A nanobody against 4a-hydroxytetrahydrobiopterin dehydratase

A lone tryptophan, set in a helix and surrounded by both aliphatic and charged side chains, was the most distinctive residue of the site considered here. The target was 4a-hydroxytetrahydrobiopterin dehydratase from Chloroflexota, and the binder was a 114-residue nanobody. All structures and binding outcomes were computed, not measured.

Target: MNPLRNQTCTPIDESTNPLSESEIAELQSNAPHWEVETENNVKHLKRQFAFPDFSGAAAFANAVAEQANTQKHHPRLIIEPGLVLVDWWTKDIGGLHRNDFIMAVYTDDIYARWDLISGEKDEVEEASDESFPASDPPAW

Starting nanobody: QVQLQESGGGLVQAGGSLRLSCAASGSNVGGFPMGWYRQAPGKQREFVAISIGGYTRYAGSVKGRFTISRDNAKNTVYLQMNSLEPEDTAVYYCNVLLGGRDYWGQGTQVTVSA

The predicted pose of the binder on its target:
């Protein structure tokens, strides 16, 4: 179970410090495909996401933006044909915060179902014989 | 935890229309993958429609007749079903992928009479 998945972003106040190296390492285990990069002495949490075309990339970026607005914490998004770079950091503290890792996990979850929309195995309209790997509906 | 509640099912004659609604509570679902599935008696559950960030995809059997839409302000997804056929008779389930888990509604019965 990923402990960050059921959490929401918290407001940042003046007493908030950026995460330490050891805190980052601990949280990064929940977002193992993300990389920590330093830009102008500020740590950023980045991942690139692949898509078959620009329309898919734009739709993914929009889905991330919807959750960013809900959580009141916003990333940098770079949208290219076939690719979105998502870049989380907390500007007000000049570094990384738990919120950045929470949003990284949300971003991963948004991406997880994208293969159904891409149509990788079938370029025509789908018959319904493809199923999600999803579980059965819960019993009432 | 997110809870999903479907409504709008019922009995309709072939050629008719229904609009299903799925209201989410407990978490904001905007941006997360949401879709509709259905299960006819004695059959496996099958995909109907999905929406992610403005992208939509439909099962071939319903394309052109069904439309998925979302109202993120109301935390709700819809399925507009037109030109209904008896083969569309099923329990329709709403789904969201959130927090690494699929959440399901309890389902709403749609029955299309000849």
């Amino acid at each position: 179970m990923n402990p960050l998945r059921n959490q929401t972003c918290t407001p940042i106040d003046e007493s908030t410090n950026p995460l330490s190296e050891s805190e980052i390492a601990e949280l990064q285990s929940n977002a193992p495909h993300w990389e920590v990069e330093t830009e102008n002495n500020v740590k950023h949490l980045k991942r690139q996401f692949a898509f078959p075309d620009f329309s898919g990339a734009a739709a993914f970026a929009n889905a991330v933006a919807e959750q960013a607005n809900t959580q009141k914490h916003h990333p940098r998004l770079i949208i290219e044909p076939g690719l979105v770079l998502v870049d989380w950091w907390t500007k007000d503290i000049g570094g990384l915060h738990r919120n950045d890792f929470i949003m990284a996990v949300y971003t991963d979850d948004i991406y997880a179902r994208w293969d159904l929309i891409s149509g990788e195995k079938d370029e025509v309209e789908e018959a319904s014989d493809e199923s999600f790997p999803a579980s059965d509906p819960p019993a009432w | 935890q997110v809870q999903l509640q479907e409504s709008g099912g019922g009995l309709v004659q072939a050629g008719g229309s229904l609009r299903l609604s799925c209201a989410a509570s407990g978490s904001n679902v905007g941006g997360f993958p949401m879709g509709w599935y259905r299960q006819a008696p004695g059959k496996q559950r099958e995909f109907v429609a999905i929406s992610i960030g403005g992208y939509t995809r439909y099962a071939g059997s319903v394309k052109g007749r069904f439309t998925i839409s979302r109202d993120n302000a109301k935390n709700t997804v819809y399925l507009q079903m037109n030109s209904l056929e008896p083969e569309d008779t099923a329990v329709y389930y709403c789904n969201v992928l959130l927090g690494g888990r699929d959440y399901w509604g309890q389902g709403t019965q749609v029955t299309v009479s000849a």

Numbering runs sequentially along each chain, not by an antibody scheme. Each mutant was compared with its parent, the best design so far, beginning with a nanobody that could not be placed confidently on the target.

1. Carrying G53N+Y55F in CDR2, the binder was impaired in predicted binding. The substitutions added an amide and removed a hydroxyl, but neither design had a reliable pose, so contacts offered no explanation. The starting design was kept.

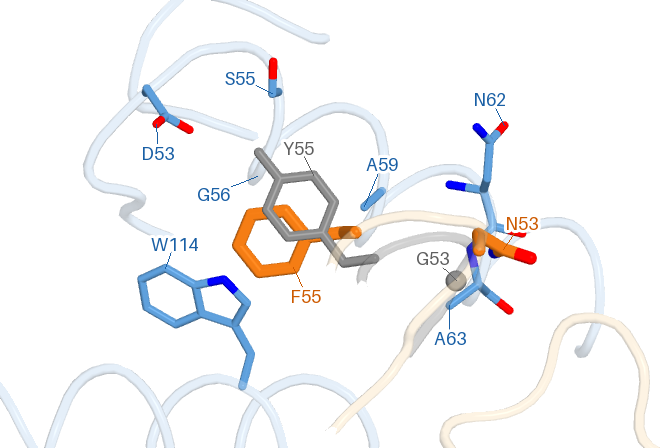
G53N+Y55F near target D53, A59 and W114, with old side chains gray, new ones orange and target residues blue. In every panel, a dashed line is a polar contact in that particular model; a bond that most other predictions lack is treated as absent in the text.

2. As far as modelled binding went, G53K+Y55R was detrimental. Two positive charges in CDR2 left the pose uncertain and the cause unclear. The starting design remained the parent.

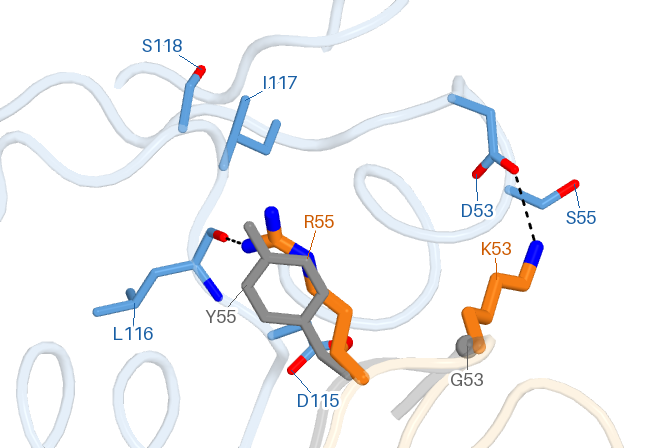
G53K+Y55R near target D53, L116 and I117, with the old binder laid onto the new pose.

3. In the Y55R+Y103W mutant, predicted recognition of the target improved. A defined pose emerged, with binder R55 against target A59, W114 and I117, and W103 of CDR3 against target N6. Arginine's long chain can lie along nonpolar surfaces, although it had not sufficed alongside G53K. Both substitutions were carried forward.

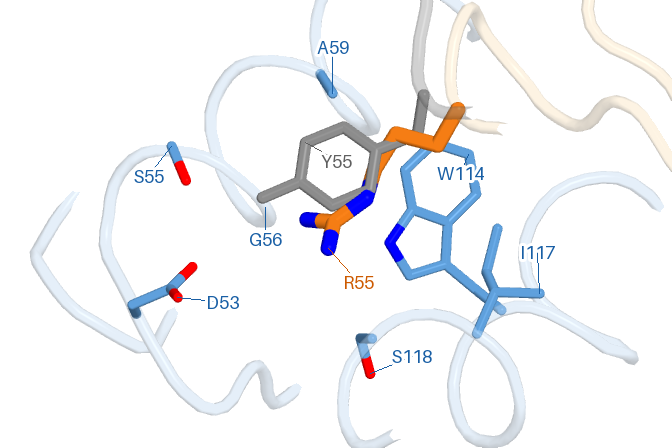
Y55R near target A59, W114 and I117.

4. With N28E+I50V, the binder was expected to bind far less well, and its pose became uncertain. In the parent, N28 of CDR1 had hydrogen-bonded to target Q67 and rested on T70, while I50 of CDR2 met target F132. Glutamate lacks asparagine's side-chain donor and valine has less reach, so either could have been responsible. The parent was kept.

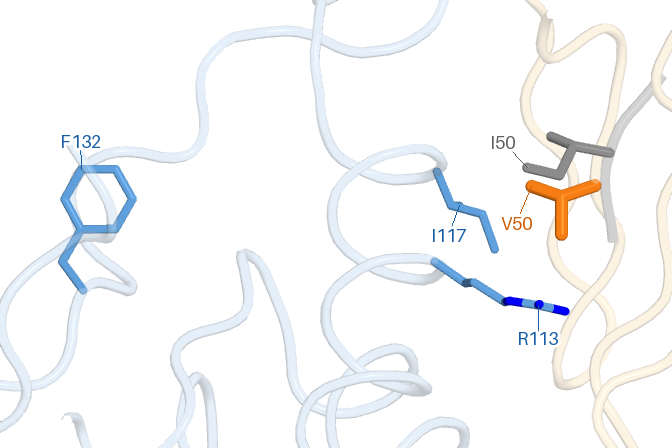
I50V near target R113, I117 and F132.

5. For predicted binding, F32Y+P33A in CDR1 was strongly detrimental. Binder F32 had nestled among target Q67, Y106, D109 and I110, and P33 against D109. An added hydroxyl may have crowded this space, or losing proline may have loosened the loop. No dependable pose remained, and the mutant was dropped.

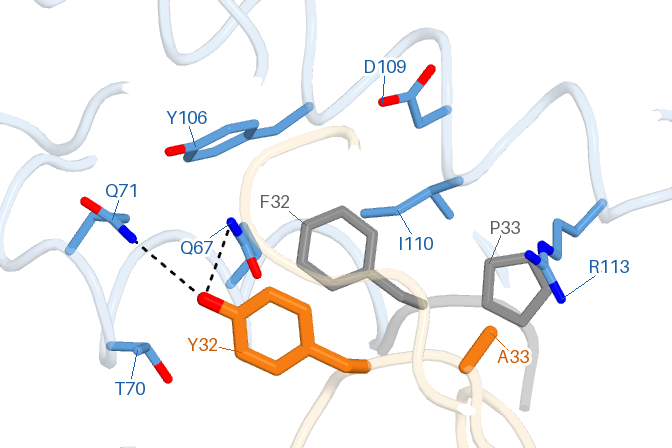
F32Y+P33A near target Q67, Y106, D109 and I110.

6. In the G31K+I52T mutant, modelled recognition was much poorer, with no convincing pose. Binder G31 of CDR1 had skimmed target A63, E66 and I110, perhaps leaving little room for lysine. I52 of CDR2 had packed against target R113, W114 and I117, a largely nonpolar patch probably less suited to threonine. The parent stood.

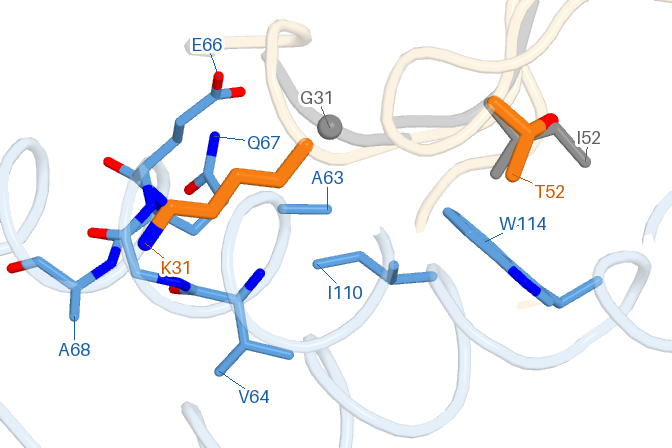
G31K+I52T near target A63, E66, I110 and W114, with the mutant laid onto the parent's pose.

7. Carrying R101V+D102W in CDR3, the binder was severely impaired in computed binding and had no settled pose. Valine removed a likely repulsion between binder R101 and target R5. However, tryptophan replaced D102, which had formed a salt bridge with target R113 and touched P133; that loss plausibly outweighed any relief. Neither substitution was retained.

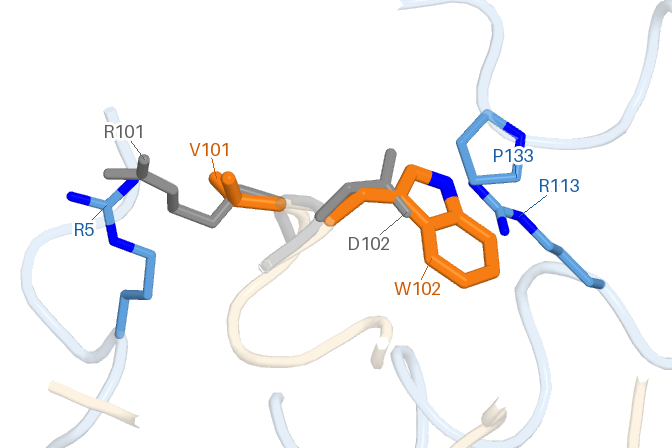
R101V+D102W near target R5, R113 and P133, with the mutant laid onto the parent's pose.

8. As far as predicted binding went, F32M+L98Q was highly beneficial. Binder M32 kept phenylalanine's partners, target Q67, Y106, D109 and I110. In CDR3, L98 had only grazed target R5 and D109, whereas Q98 packed against Y106. Binder N28 and G30 gained hydrogen bonds to target T70, Q71 and Q67, suggesting that flexible methionine, glutamine or both let CDR1 settle closer. This mutant became the parent.

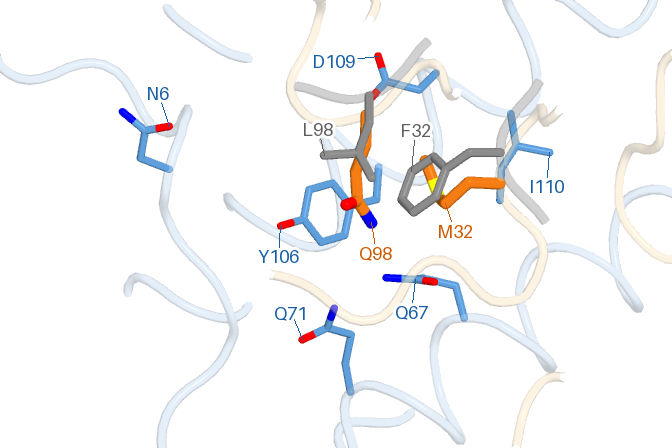
F32M+L98Q near target Q67, Y106, D109 and I110.

9. In the S27L+G53L mutant, expected recognition was far poorer than in the parent, which was kept. Binder S27 of CDR1 had lightly touched target T8, Q71 and Y106, and G53 had brushed target A63 and E66. Both positions gained bulk, but without a trustworthy pose neither could be singled out.

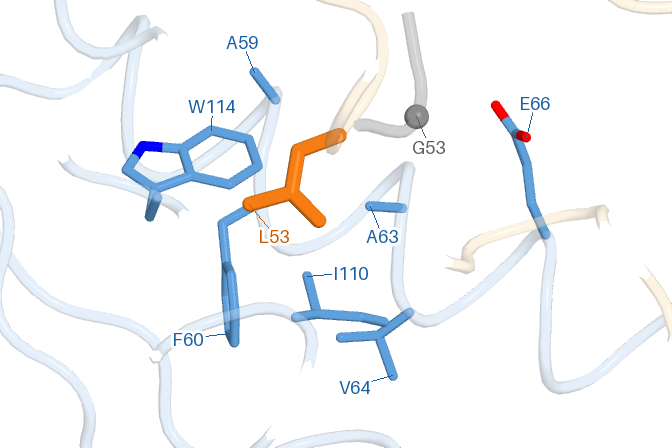
G53L near target A59, F60, I110 and W114, with the mutant laid onto the parent's pose.

10. With I52G+D102E, predicted binding fell sharply and the pose became unreliable. Glycine removed the binder side chain that had covered target R113, W114 and I117. Glutamate kept the charge of binder D102 but added a methylene, possibly straining its arrangement with target R113 and P133. The mutant was discarded.

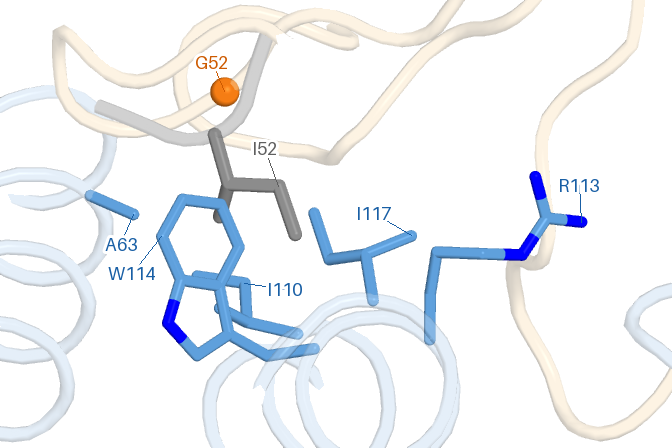
I52G near target R113, W114 and I117.

11. For modelled binding, G30N+I52G was detrimental. Binder N30 hydrogen-bonded to target T70, replacing the backbone bonds of G30 to Q67, and G52 scarcely reached target W114 and I117. The pose shifted, bringing binder P33 and I50 onto that patch, perhaps in partial compensation, while N28 lost bonds to target Q67, T70 and Q71. The parent was retained.

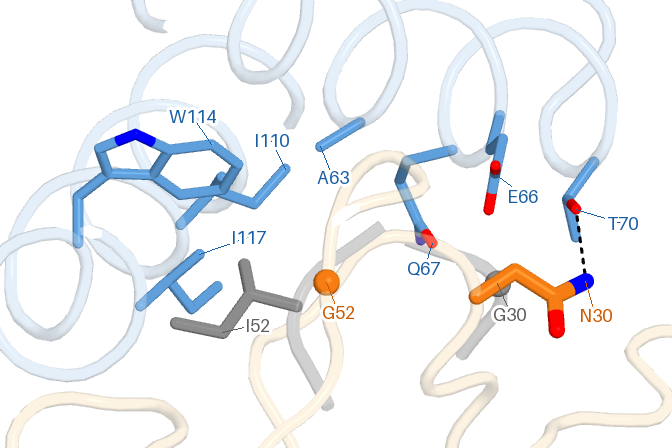
G30N+I52G near target Q67, T70, W114 and I117.

12. In the G53L+R101E mutant, predicted recognition was greatly improved. Where glycine had made only glancing contact, binder L53 packed into a hydrophobic pocket of target A59, F60, I110 and W114. Binder E101 turned a marginal approach to target R5 into a salt bridge and hydrogen-bonded to N6. Binder R55 also paired with target D53, although N28 lost its bond to target Q71. Both substitutions were carried forward; the earlier setback with G53L may have reflected S27L or the absence of E101.

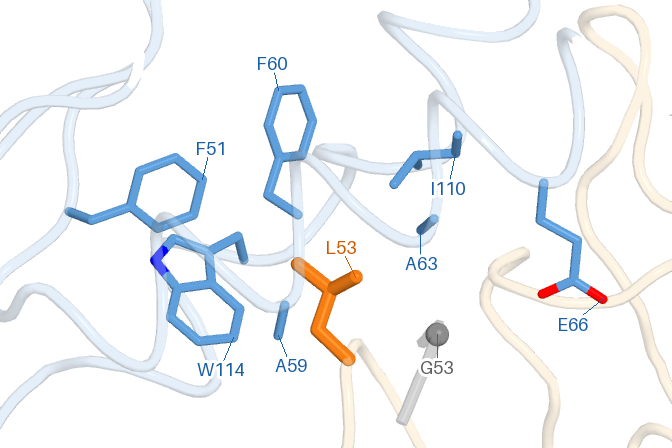
G53L near target A59, F60, I110 and W114.

13. Carrying S27L+D102E, the binder was greatly impaired in expected binding. Neither serine nor leucine at 27 touched the target steadily. Binder E102 kept the salt bridge to target R113 but lost aspartate's hydrogen bond to the S135 backbone. The pose moved, and binder N28 and G30 lost backbone bonds to target Q67. Charge alone seemed insufficient, although L27 may have acted indirectly. The parent was kept.

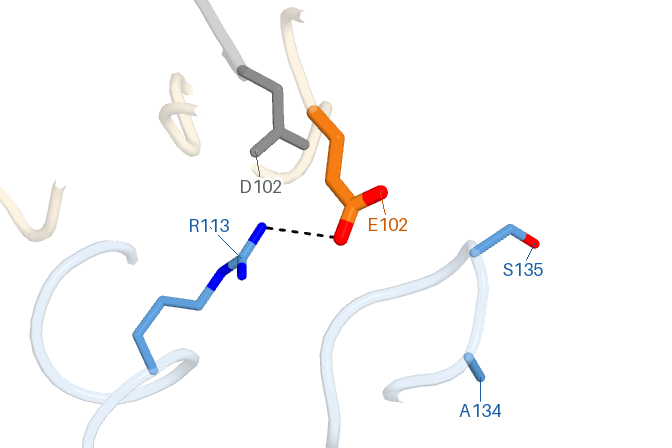
D102E near target R113, A134 and S135.

14. Repeated on the newer parent, G30N+I52G was strongly detrimental to computed binding. Binder G30 had bonded to target Q67, but N30 merely brushed E66; I52 had packed against target R113 and I117, but G52 hardly reached I117. In the shifted pose, binder N28 lost bonds to target Q67 and T70, which a new bond from G99 to Q67 apparently could not offset. The parent stood.

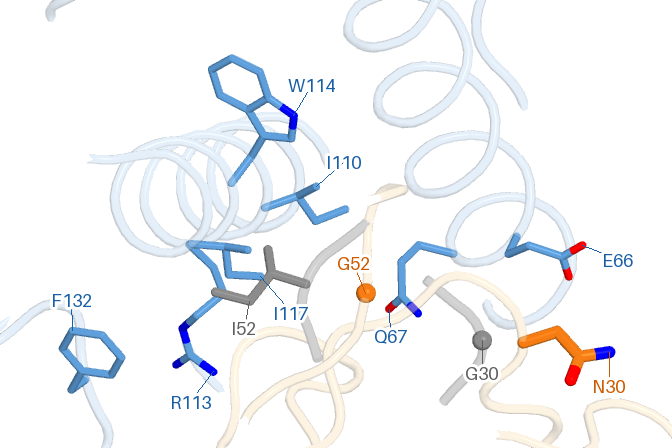
G30N+I52G near target E66, Q67, R113 and I117.

15. In the V29I+G30N mutant, modelled recognition was far poorer, and no reliable pose was found. Binder V29 of CDR1 had only skirted target Q67, while G30 had bonded to it. As in both earlier G30N mutants, losing glycine may have disturbed a close backbone approach, though isoleucine could have contributed. The mutant was dropped.

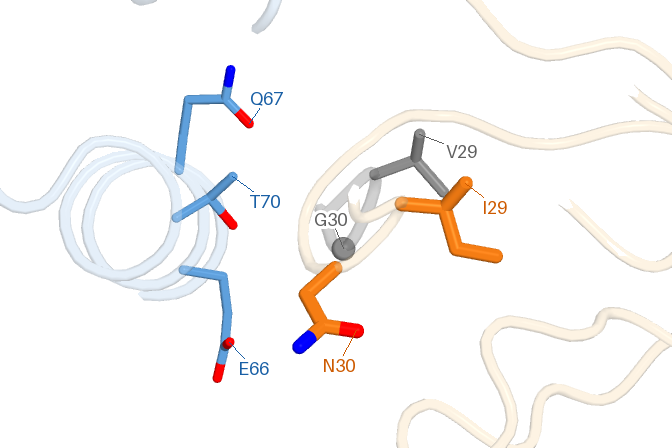
V29I+G30N near target E66, Q67 and T70.

16. With M32L+I50F, the binder was predicted to bind much less well and could not be placed confidently. Binder M32 had fitted against target Q67, D109 and I110, and I50 against target F132. Both replacements were hydrophobic, so shape was the likelier problem: a branch at 32 or a ring at 50. Neither was kept.

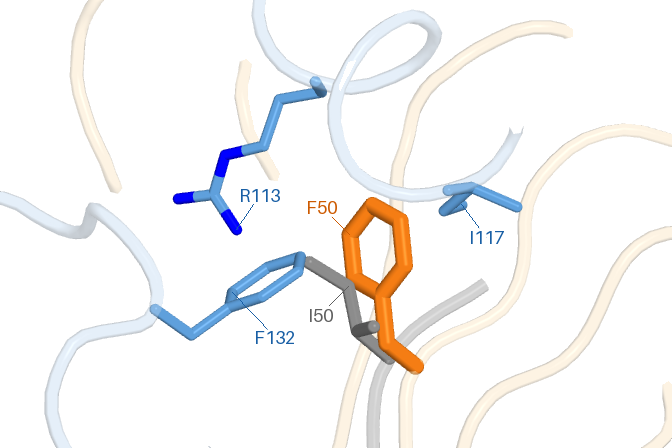
I50F near target R113, I117 and F132.

17. As far as predicted binding went, N28A+R55T was very detrimental, leaving the pose uncertain. Alanine removed the binder amide that had bonded to target T70. Threonine lacked the charge and reach with which binder R55 had engaged target D53, W114 and I117. Either loss could have mattered, and the parent was retained.

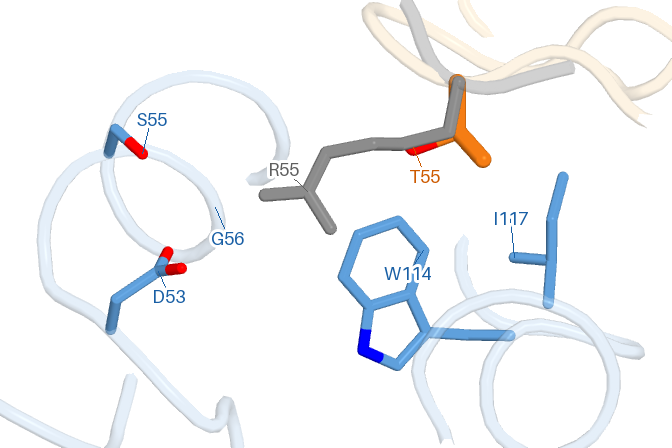
R55T near target D53, W114 and I117, with the mutant laid onto the parent's pose.

The best design was mutant 12, carrying F32M+G53L+Y55R+L98Q+R101E+Y103W. It had a confidently modelled interface and far better predicted binding than the starting nanobody.

Final nanobody: QVQLQESGGGLVQAGGSLRLSCAASGSNVGGMPMGWYRQAPGKQREFVAISILGRTRYAGSVKGRFTISRDNAKNTVYLQMNSLEPEDTAVYYCNVLQGGEDWWGQGTQVTVSA

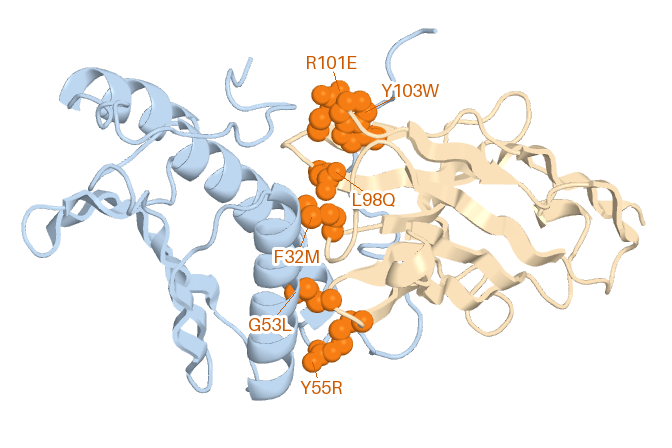
The final complex, with the target pale blue, the binder pale orange and side chains differing from the start as orange spheres.

Because substitutions always came in pairs, individual preferences remained inferences. In CDR2, the predictions favored aliphatic I52 and L53 against the target surface around W114, I50 against target F132, and a long, positive R55 reaching target D53. In CDR1, they favored an amide at 28 and glycine at 30 beside target T70 and Q67, with flexible M32 and P33 against D109. In CDR3, they favored Q98 near target Q67 and Y106, W103 against N6, and two acids: E101 for target R5 and the shorter D102 for R113 and S135. Binder framework residues Y37, R45, F47 and W104 also met the target loop from F132 to P137, but were never varied.

The predictions argued against shrinking binder 52, resizing 50, replacing N28 or G30, placing leucine at 27, and lengthening or removing the acid at 102. They favored close-fitting hydrophobic side chains at the center, complementary charges around it, and an undisturbed CDR1 backbone.